Q: How does a binder grip a site where exposed hydrophobic side chains on strands lie among charged residues and polar loops? The target is the molybdopterin synthase sulfur carrier subunit from Methanobacteriales, and the binder is a nanobody.

Target sequence: MVNVKFLARFRDITGKRSVSIEHNGSISDLMNTLTEKYGNEFKDALFDKKGNLRDYMKIIVNGEDVESNGGLESNVENNDEVVIFQTIAGG

Starting nanobody: DVQLVESGGGLVQAGGSLRLSCAASGFTVSTYYDYWGRQAPGKGREWVSGIMSGSGKTAYASSVKGRFTISRDNAKNTLYLQMNNLKPEDTALYYCARVTLSGDFDPYWGQGTQVTVSS

Backbone model:
């Protein structure tokens, strides 16, 4: 199981603070799984129209920024903690 | 109670330098993401730079890469932003933030420190 934590806008989008998901694959694959679960609003919050992760969005895996650690194609392991948040506060 | 307090802002001529500080207190978690953001008058908020608590790995917005350096002094629980070769477009209210990555998983912000770069 992969434990995903949602902050700020992503709590509004998903209606949850966290979810546990059966997953084996990349961060990119996990984001696709979450998009299927929560809809295109989830994807559109994270990614621009070109499919690139917005520079103010952070995905943290086990306390490390994914962009500093292999990018979206890096794998997620069982019991990994994934935190998704926006560094720019809304409102 | 948690607190983030920025300092070091001011008026500087283009090409000059400033060092911002952000003193953190009252936090009990050991895993967090610290960052600087800024907001110019009439514009949206912009992420500037961030640093991971454990690894110390840093990241920068493209607009400041090569000019700004984020760092942290763990003994003082203080976040720094060294700003060199300042430009008028760097004029903004600069604020530090901490996202706790254990416990409550919530963002916290300071009130900000003004940086004004004159031509």
């Amino acid at each position: 199981m992969v434990n995903v934590k949602f902050l700020a806008r992503f709590r509004d989008i998903t209606g949850k603070r966290s979810v546990s998901i059966e997953h084996n694959g990349s961060i990119s694959d996990l984001m696709n799984t979450l998009t299927e679960k929560y809809g295109n609003e989830f994807k559109d919050a994270l990614f621009d129209k070109k499919g690139n992760l917005r520079d103010y969005m952070k995905i943290i895996v086990n306390g490390e920024d994914v962009e500093s650690n292999g990018g979206l194609e890096s794998n997620v392991e069982n019991n990994d903690e994934v935190v998704i948040f926006q560094t720019i506060a809304g409102g | 109670d948690v607190q983030l307090v920025e300092s070091g802002g001011g008026l500087v001529q283009a090409g000059g330098s400033l060092r911002l500080s952000c003193a953190a207190s009252g936090f009990t978690v050991s895993t967090y993401y610290d960052y600087w953001g800024r907001q110019a008058p009439g514009k949206g908020r912009e992420w500037v730079s961030g640093i991971m608590s454990g690894s110390g790995k840093t990241a920068y917005a493209s607009s400041v890469k090569g000019r700004f350096t984020i760092s942290r002094d763990n003994a003082k629980n203080t976040l720094y932003l060294q700003m060199n070769n300042l430009k008028p477009e760097d004029t903004a209210l600069y604020y530090c933030a901490r996202v706790t990555l254990s416990g409550d998983f919530d963002p916290y912000w300071g009130q900000g420190t003004q940086v004004t770069v004159s031509s």

A: It has to cover the greasy surface while giving any polar group it buries a partner. The structures and binding effects here are computed rather than measured, so they may be mistaken. Numbering runs sequentially along each chain, with no antibody scheme.

Q: The binder's Val99, in CDR3, rests against target Phe85. Does Val99→Trp make a better binder, a worse one or an equivalent?

A: A worse one, by prediction, so the start remains the incumbent, the best design so far. No reliable binding pose emerges, perhaps because the indole needs more room than valine's place offers.

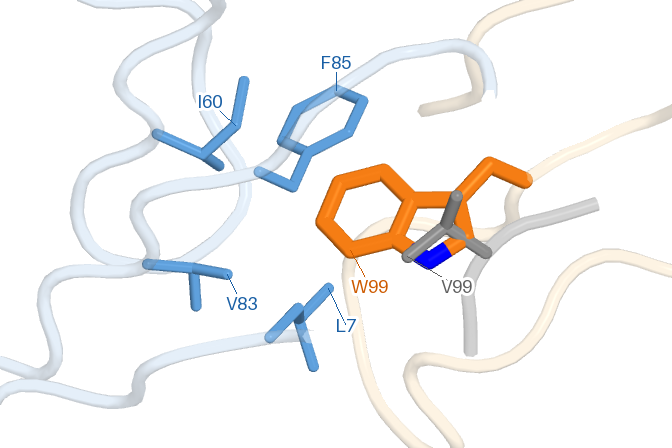
Val99→Trp near target Leu7, Ile60, Val83 and Phe85, with the old side chain gray, the new one orange and target residues blue. Only one of the repeated predictions is pictured each time, with dashes for its possible hydrogen bonds; the text follows the consensus of the predictions, so the two can differ.

Q: Asp104 in CDR3 makes a backbone hydrogen bond to target Arg17. How would Asp104→Lys fare against the incumbent?

A: Likely on par, so Asp stays. Lysine finds no lasting contact, and binder Leu101 leaves target Ile60. That even a charge reversal is tolerated suggests this position contributes little.

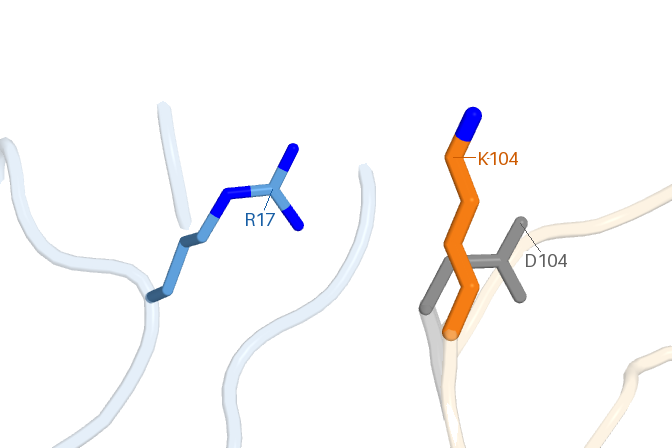
Asp104→Lys beside target Arg17.

Q: Ser55 in CDR2 hydrogen-bonds to Glu64 in a target loop. Does Ser55→Arg hurt binding?

A: No, predicted binding is essentially unchanged, and Ser stays. Arginine has no stable partner, and binder Lys57 loses its bond to target Asn69. Binder Leu101 gains contact with target Phe85, which may compensate.

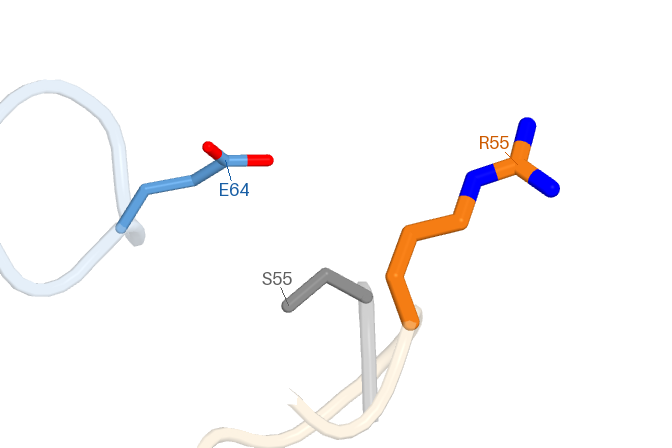
Ser55→Arg beside target Glu64.

Q: Phe105 in CDR3 lies across target Lys5, Leu7, Glu81 and Val83, with a backbone hydrogen bond to Arg11. What happens to binding with Phe105→Asn?

A: It likely stays put, and the incumbent stands. Asparagine only grazes target Leu7, and binder Leu101 comes off target Val83. The contacts don't explain why losing so much costs so little.

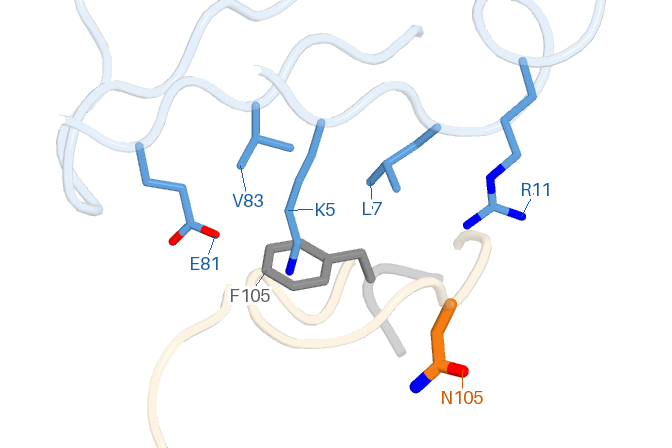
Phe105→Asn among target Lys5, Leu7, Riley-free Arg11, Glu81 and Val83.

Q: Phe105→Tyr adds a hydroxyl to the ring that covers those same target strands. Stronger or weaker?

A: Neither; the predictions are about equal, so Phe stays. Tyrosine keeps the packing and hydrogen-bonds to target Glu81, but the backbone bond to Arg11 goes, plausibly an even trade.

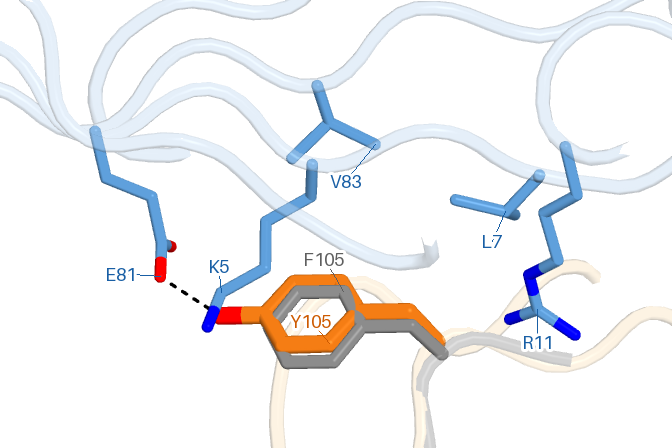
Phe105→Tyr among target Lys5, Leu7, Arg11, Glu81 and Val83.

Q: Lys57 in CDR2 touches target Ser68 and hydrogen-bonds to Asn69. Is Lys57→Arg bad news for binding?

A: No, it is predicted to be neutral, and it isn't kept. Arginine still touches Ser68 but misses Asn69. Binder Leu101 also leaves target Val83, and binder Asp106 loses its salt bridge to target Arg11, so these contacts may be dispensable in this design.

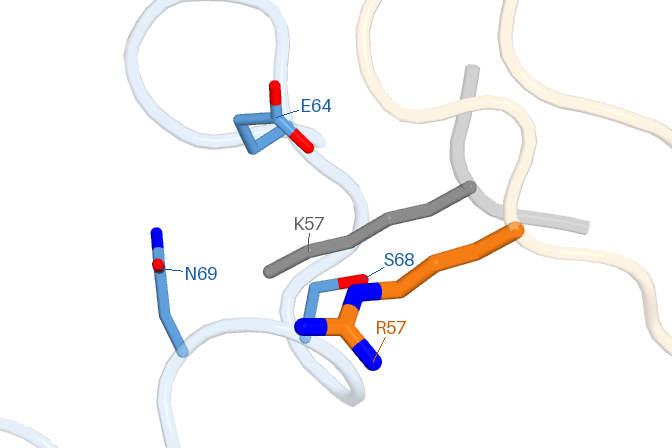
Lys57→Arg near target Glu64, Ser68 and Asn69.

Q: Met52 in CDR2 sits against target Ile60, Gly63 and Asp65. Is the Met52→Thr design better, worse or equivalent?

A: Better, by prediction, and it becomes the incumbent. Threonine lies against target Glu64 and hydrogen-bonds to it, while binder Ser55 adds a backbone bond to the same residue. A short polar side chain probably lets CDR2 settle more closely against this acidic loop.

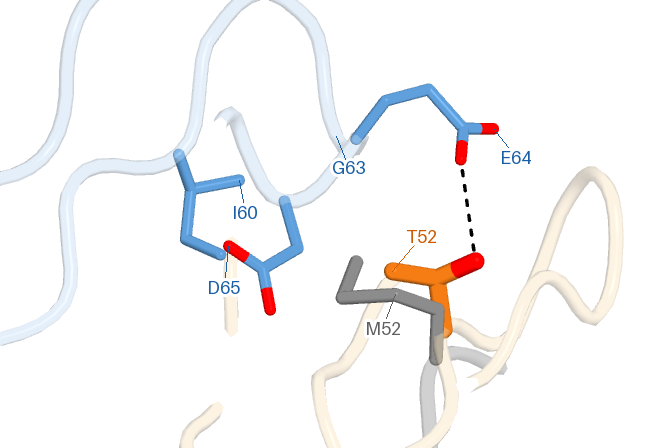
Met52→Thr near target Ile60, Gly63, Glu64 and Asp65.

Q: With the binder's Thr52 now bonded to target Glu64, how would Thr52→Leu fare?

A: Likely far worse than the incumbent, so Thr stays. The binder can't be placed on the target with confidence. Leucine has no hydroxyl, and its branched bulk may fit the loop less easily than flexible methionine does.

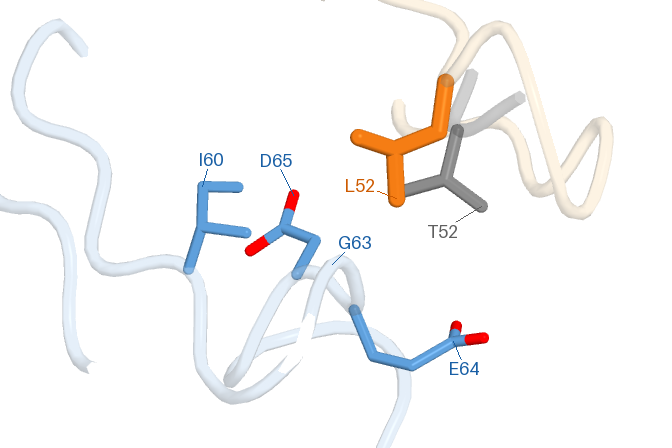
Thr52→Leu near target Ile60, Gly63, Glu64 and Asp65.

Q: The binder's Ser55 now holds target Glu64 through side chain and backbone. Does Ser55→Ala hurt?

A: Yes, it hurts predicted binding, and Ser stays. Alanine scarcely reaches Glu64. The hydroxyl seems to matter once Thr52 is present, although arginine does without it in the starting design.

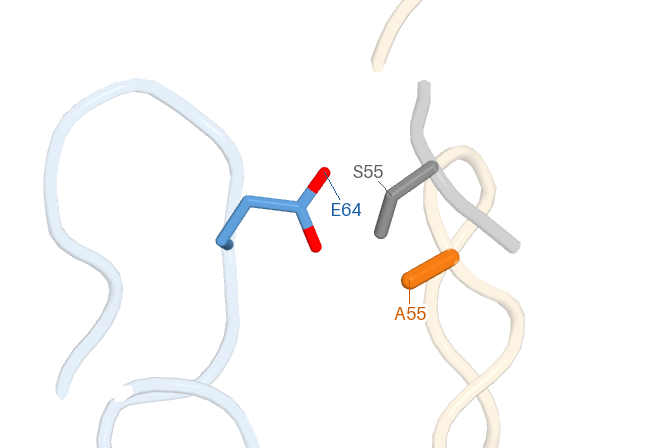
Ser55→Ala beside target Glu64.

Q: Ser55→Asn replaces that partner of target Glu64 with another polar residue. What happens to binding?

A: It likely goes down, so the incumbent stands. Asparagine touches and bonds to Glu64, and binder Trp47 gains target Asp55 and Tyr56. But binder Thr52 and Lys57 lose their hydrogen bonds, and Leu101 leaves target Val83. The longer amide may make its bond at its neighbours' expense.

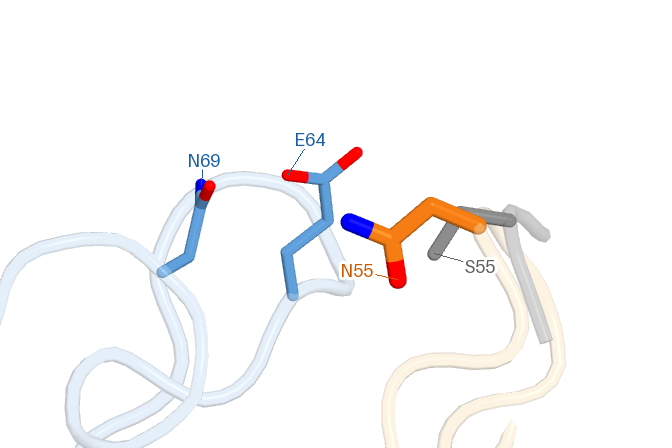
Ser55→Asn near target Glu64 and Asn69.

Q: Gly54 in CDR2 only brushes target Glu64. Is binding stronger or weaker with Gly54→Ile?

A: Stronger, as modelled, and Ile54 joins Thr52 in the incumbent. Isoleucine rests on Glu64, and the binder's framework Trp47 picks up target Tyr56. Glutamate has a hydrocarbon stem beneath its charge, and covering that may be the benefit.

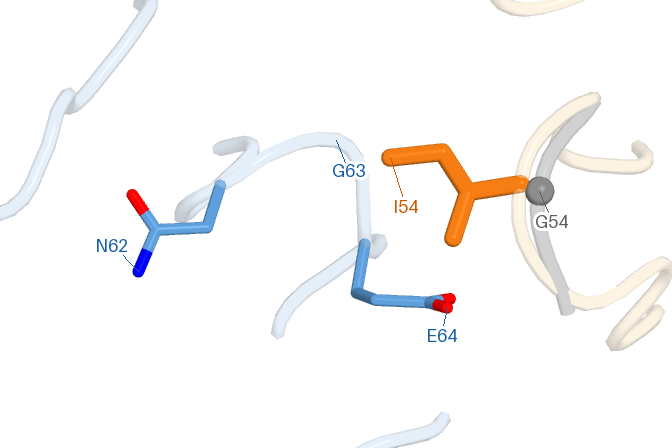
Gly54→Ile near target Asn62, Gly63 and Glu64.

Q: In this incumbent, Tyr33 of CDR1 leans on target Ile60 and Phe85. Is Tyr33→Glu bad news?

A: Yes, predicted binding suffers badly, and Tyr stays. There is no trustworthy pose to inspect, but trading a ring for a carboxylate beside hydrophobic residues probably sacrifices packing and strands a charge away from water.

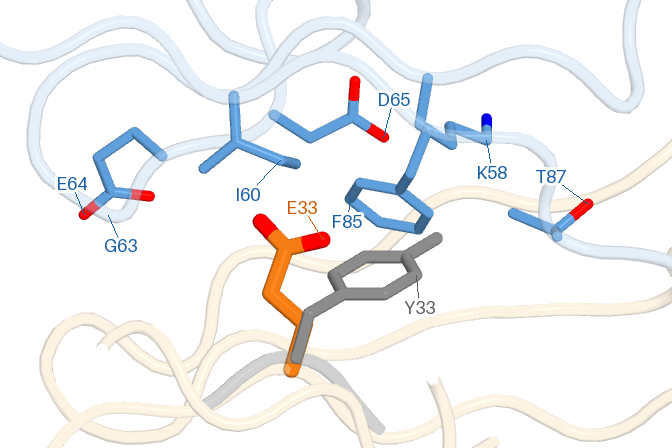
Tyr33→Glu, laid onto the earlier design's pose, near target Lys58, Ile60, Asp65 and Phe85.

Q: The binder's Phe105 now touches target Lys5, Glu81 and Val83, with its backbone bonded to Arg11. In this setting, is Phe105→Tyr better, worse or equivalent?

A: Better, by prediction, and it is carried forward. Tyrosine adds contact with target Leu7 and a hydrogen bond to Glu81, though binder Leu101 leaves target Ile60. This time the Arg11 bond survives, which may be why a previously neutral change helps.

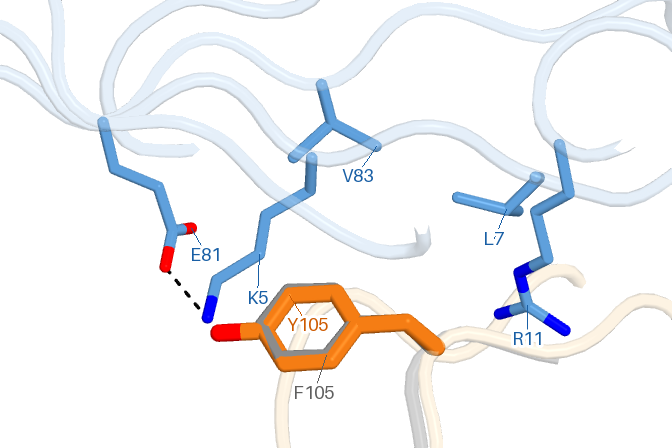
Phe105→Tyr among target Lys5, Leu7, Arg11, Glu81 and Val83.

Q: The binder's Tyr33 now lies against target Lys58 and Phe85. How would Tyr33→Met fare?

A: Likely far worse than the incumbent, so Tyr stays. No convincing bound arrangement appears. Since uncharged methionine suffers as glutamate does, the site seems to need tyrosine's shape, and hydrophobicity alone looks insufficient.

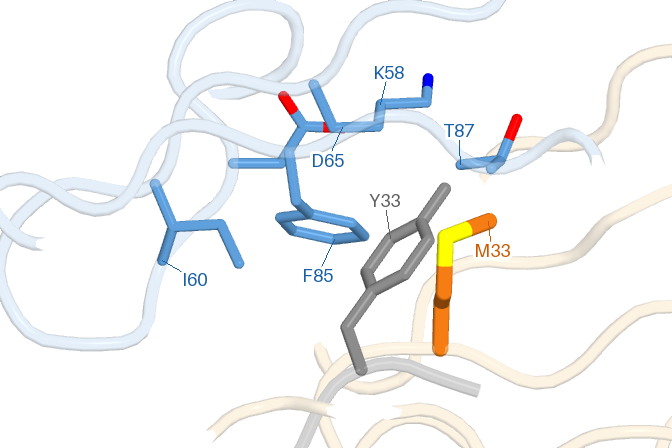
Tyr33→Met near target Lys58, Ile60, Asp65, Phe85 and Thr87.

Q: The binder's Ser55 still hydrogen-bonds to target Glu64. Does Ser55→Tyr hurt?

A: Yes, binding is expected to weaken, and Ser stays. Tyrosine lies on Glu64 and bonds to it through the backbone, but the side-chain bond goes and binder Ile54 loses its contact there. The ring may be competing with isoleucine for the same surface.

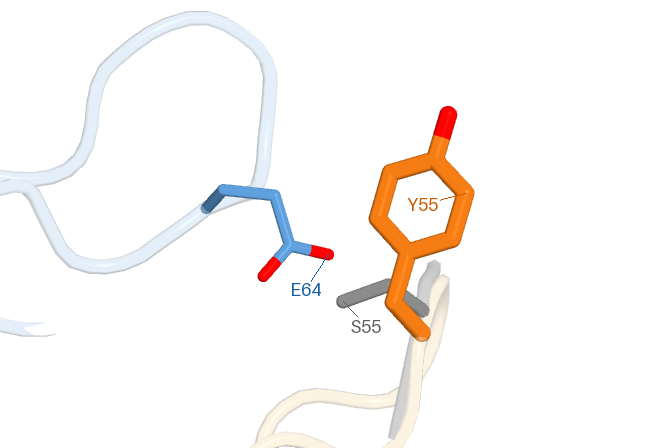
Ser55→Tyr beside target Glu64.

Q: The binder's Tyr105 covers target Lys5, Leu7, Glu81 and Val83, and bonds to Glu81 and Arg11. What happens to binding with Tyr105→Met?

A: It likely goes down, so Tyr stays. Methionine keeps Lys5, Leu7 and Val83 but gives up Glu81 and Arg11. Binder Asp106 loses its salt bridge too, although Thr52 regains a bond to target Glu64. Packing alone apparently can't replace the polar links around tyrosine.

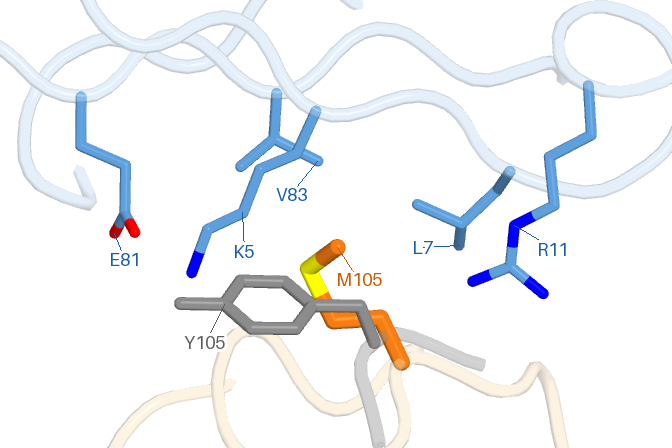
Tyr105→Met among target Lys5, Leu7, Arg11, Glu81 and Val83.

Q: Which design ranks best overall?

A: The one carrying Met52→Thr, Gly54→Ile and Phe105→Tyr. It is predicted to bind far better than the start, with moderate confidence in the modelled interface.

Its sequence: DVQLVESGGGLVQAGGSLRLSCAASGFTVSTYYDYWGRQAPGKGREWVSGITSISGKTAYASSVKGRFTISRDNAKNTLYLQMNNLKPEDTALYYCARVTLSGDYDPYWGQGTQVTVSS

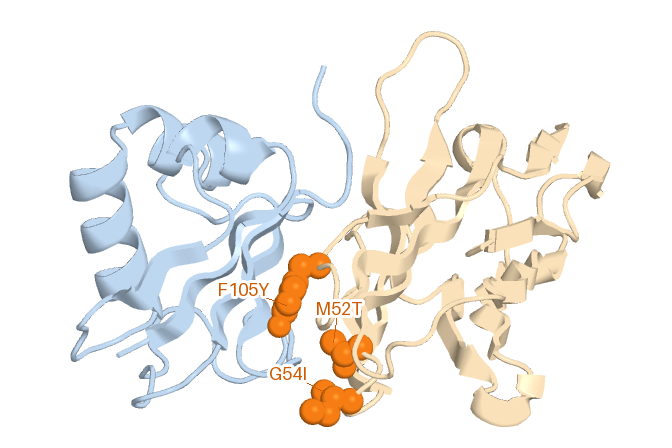
The whole final complex, with the target pale blue, the binder pale orange and the side chains that differ from the start as orange spheres.

Q: What does this target want from a binder?

A: Around target Phe85, the predictions favor tyrosine at binder position 33 and compact valine at 99. Along the target's Glu64 loop, they favor small, polar Thr52 and Ser55, with hydrophobic Ile54 covering target Gly63 and Glu64. Thr52 has no steady contact in the final model, so its size may matter more than its bond.

Over the target's Leu7 and Val83 strands, they favor binder Tyr105, whose ring packs while its hydroxyl can reach target Glu81, though that advantage appears only after the CDR2 changes. The binder's Tyr35, Arg45 and Trp47 also meet the target around Thr87 and Ile88, but no design tests them. The changes at binder positions 57 and 104 make little predicted difference.

The predictions argue against glutamate or methionine at binder position 33 and leucine at 52 above all. They also disfavor tryptophan at 99, methionine in place of Tyr105 and, once Thr52 is present, alanine, asparagine or tyrosine in place of Ser55.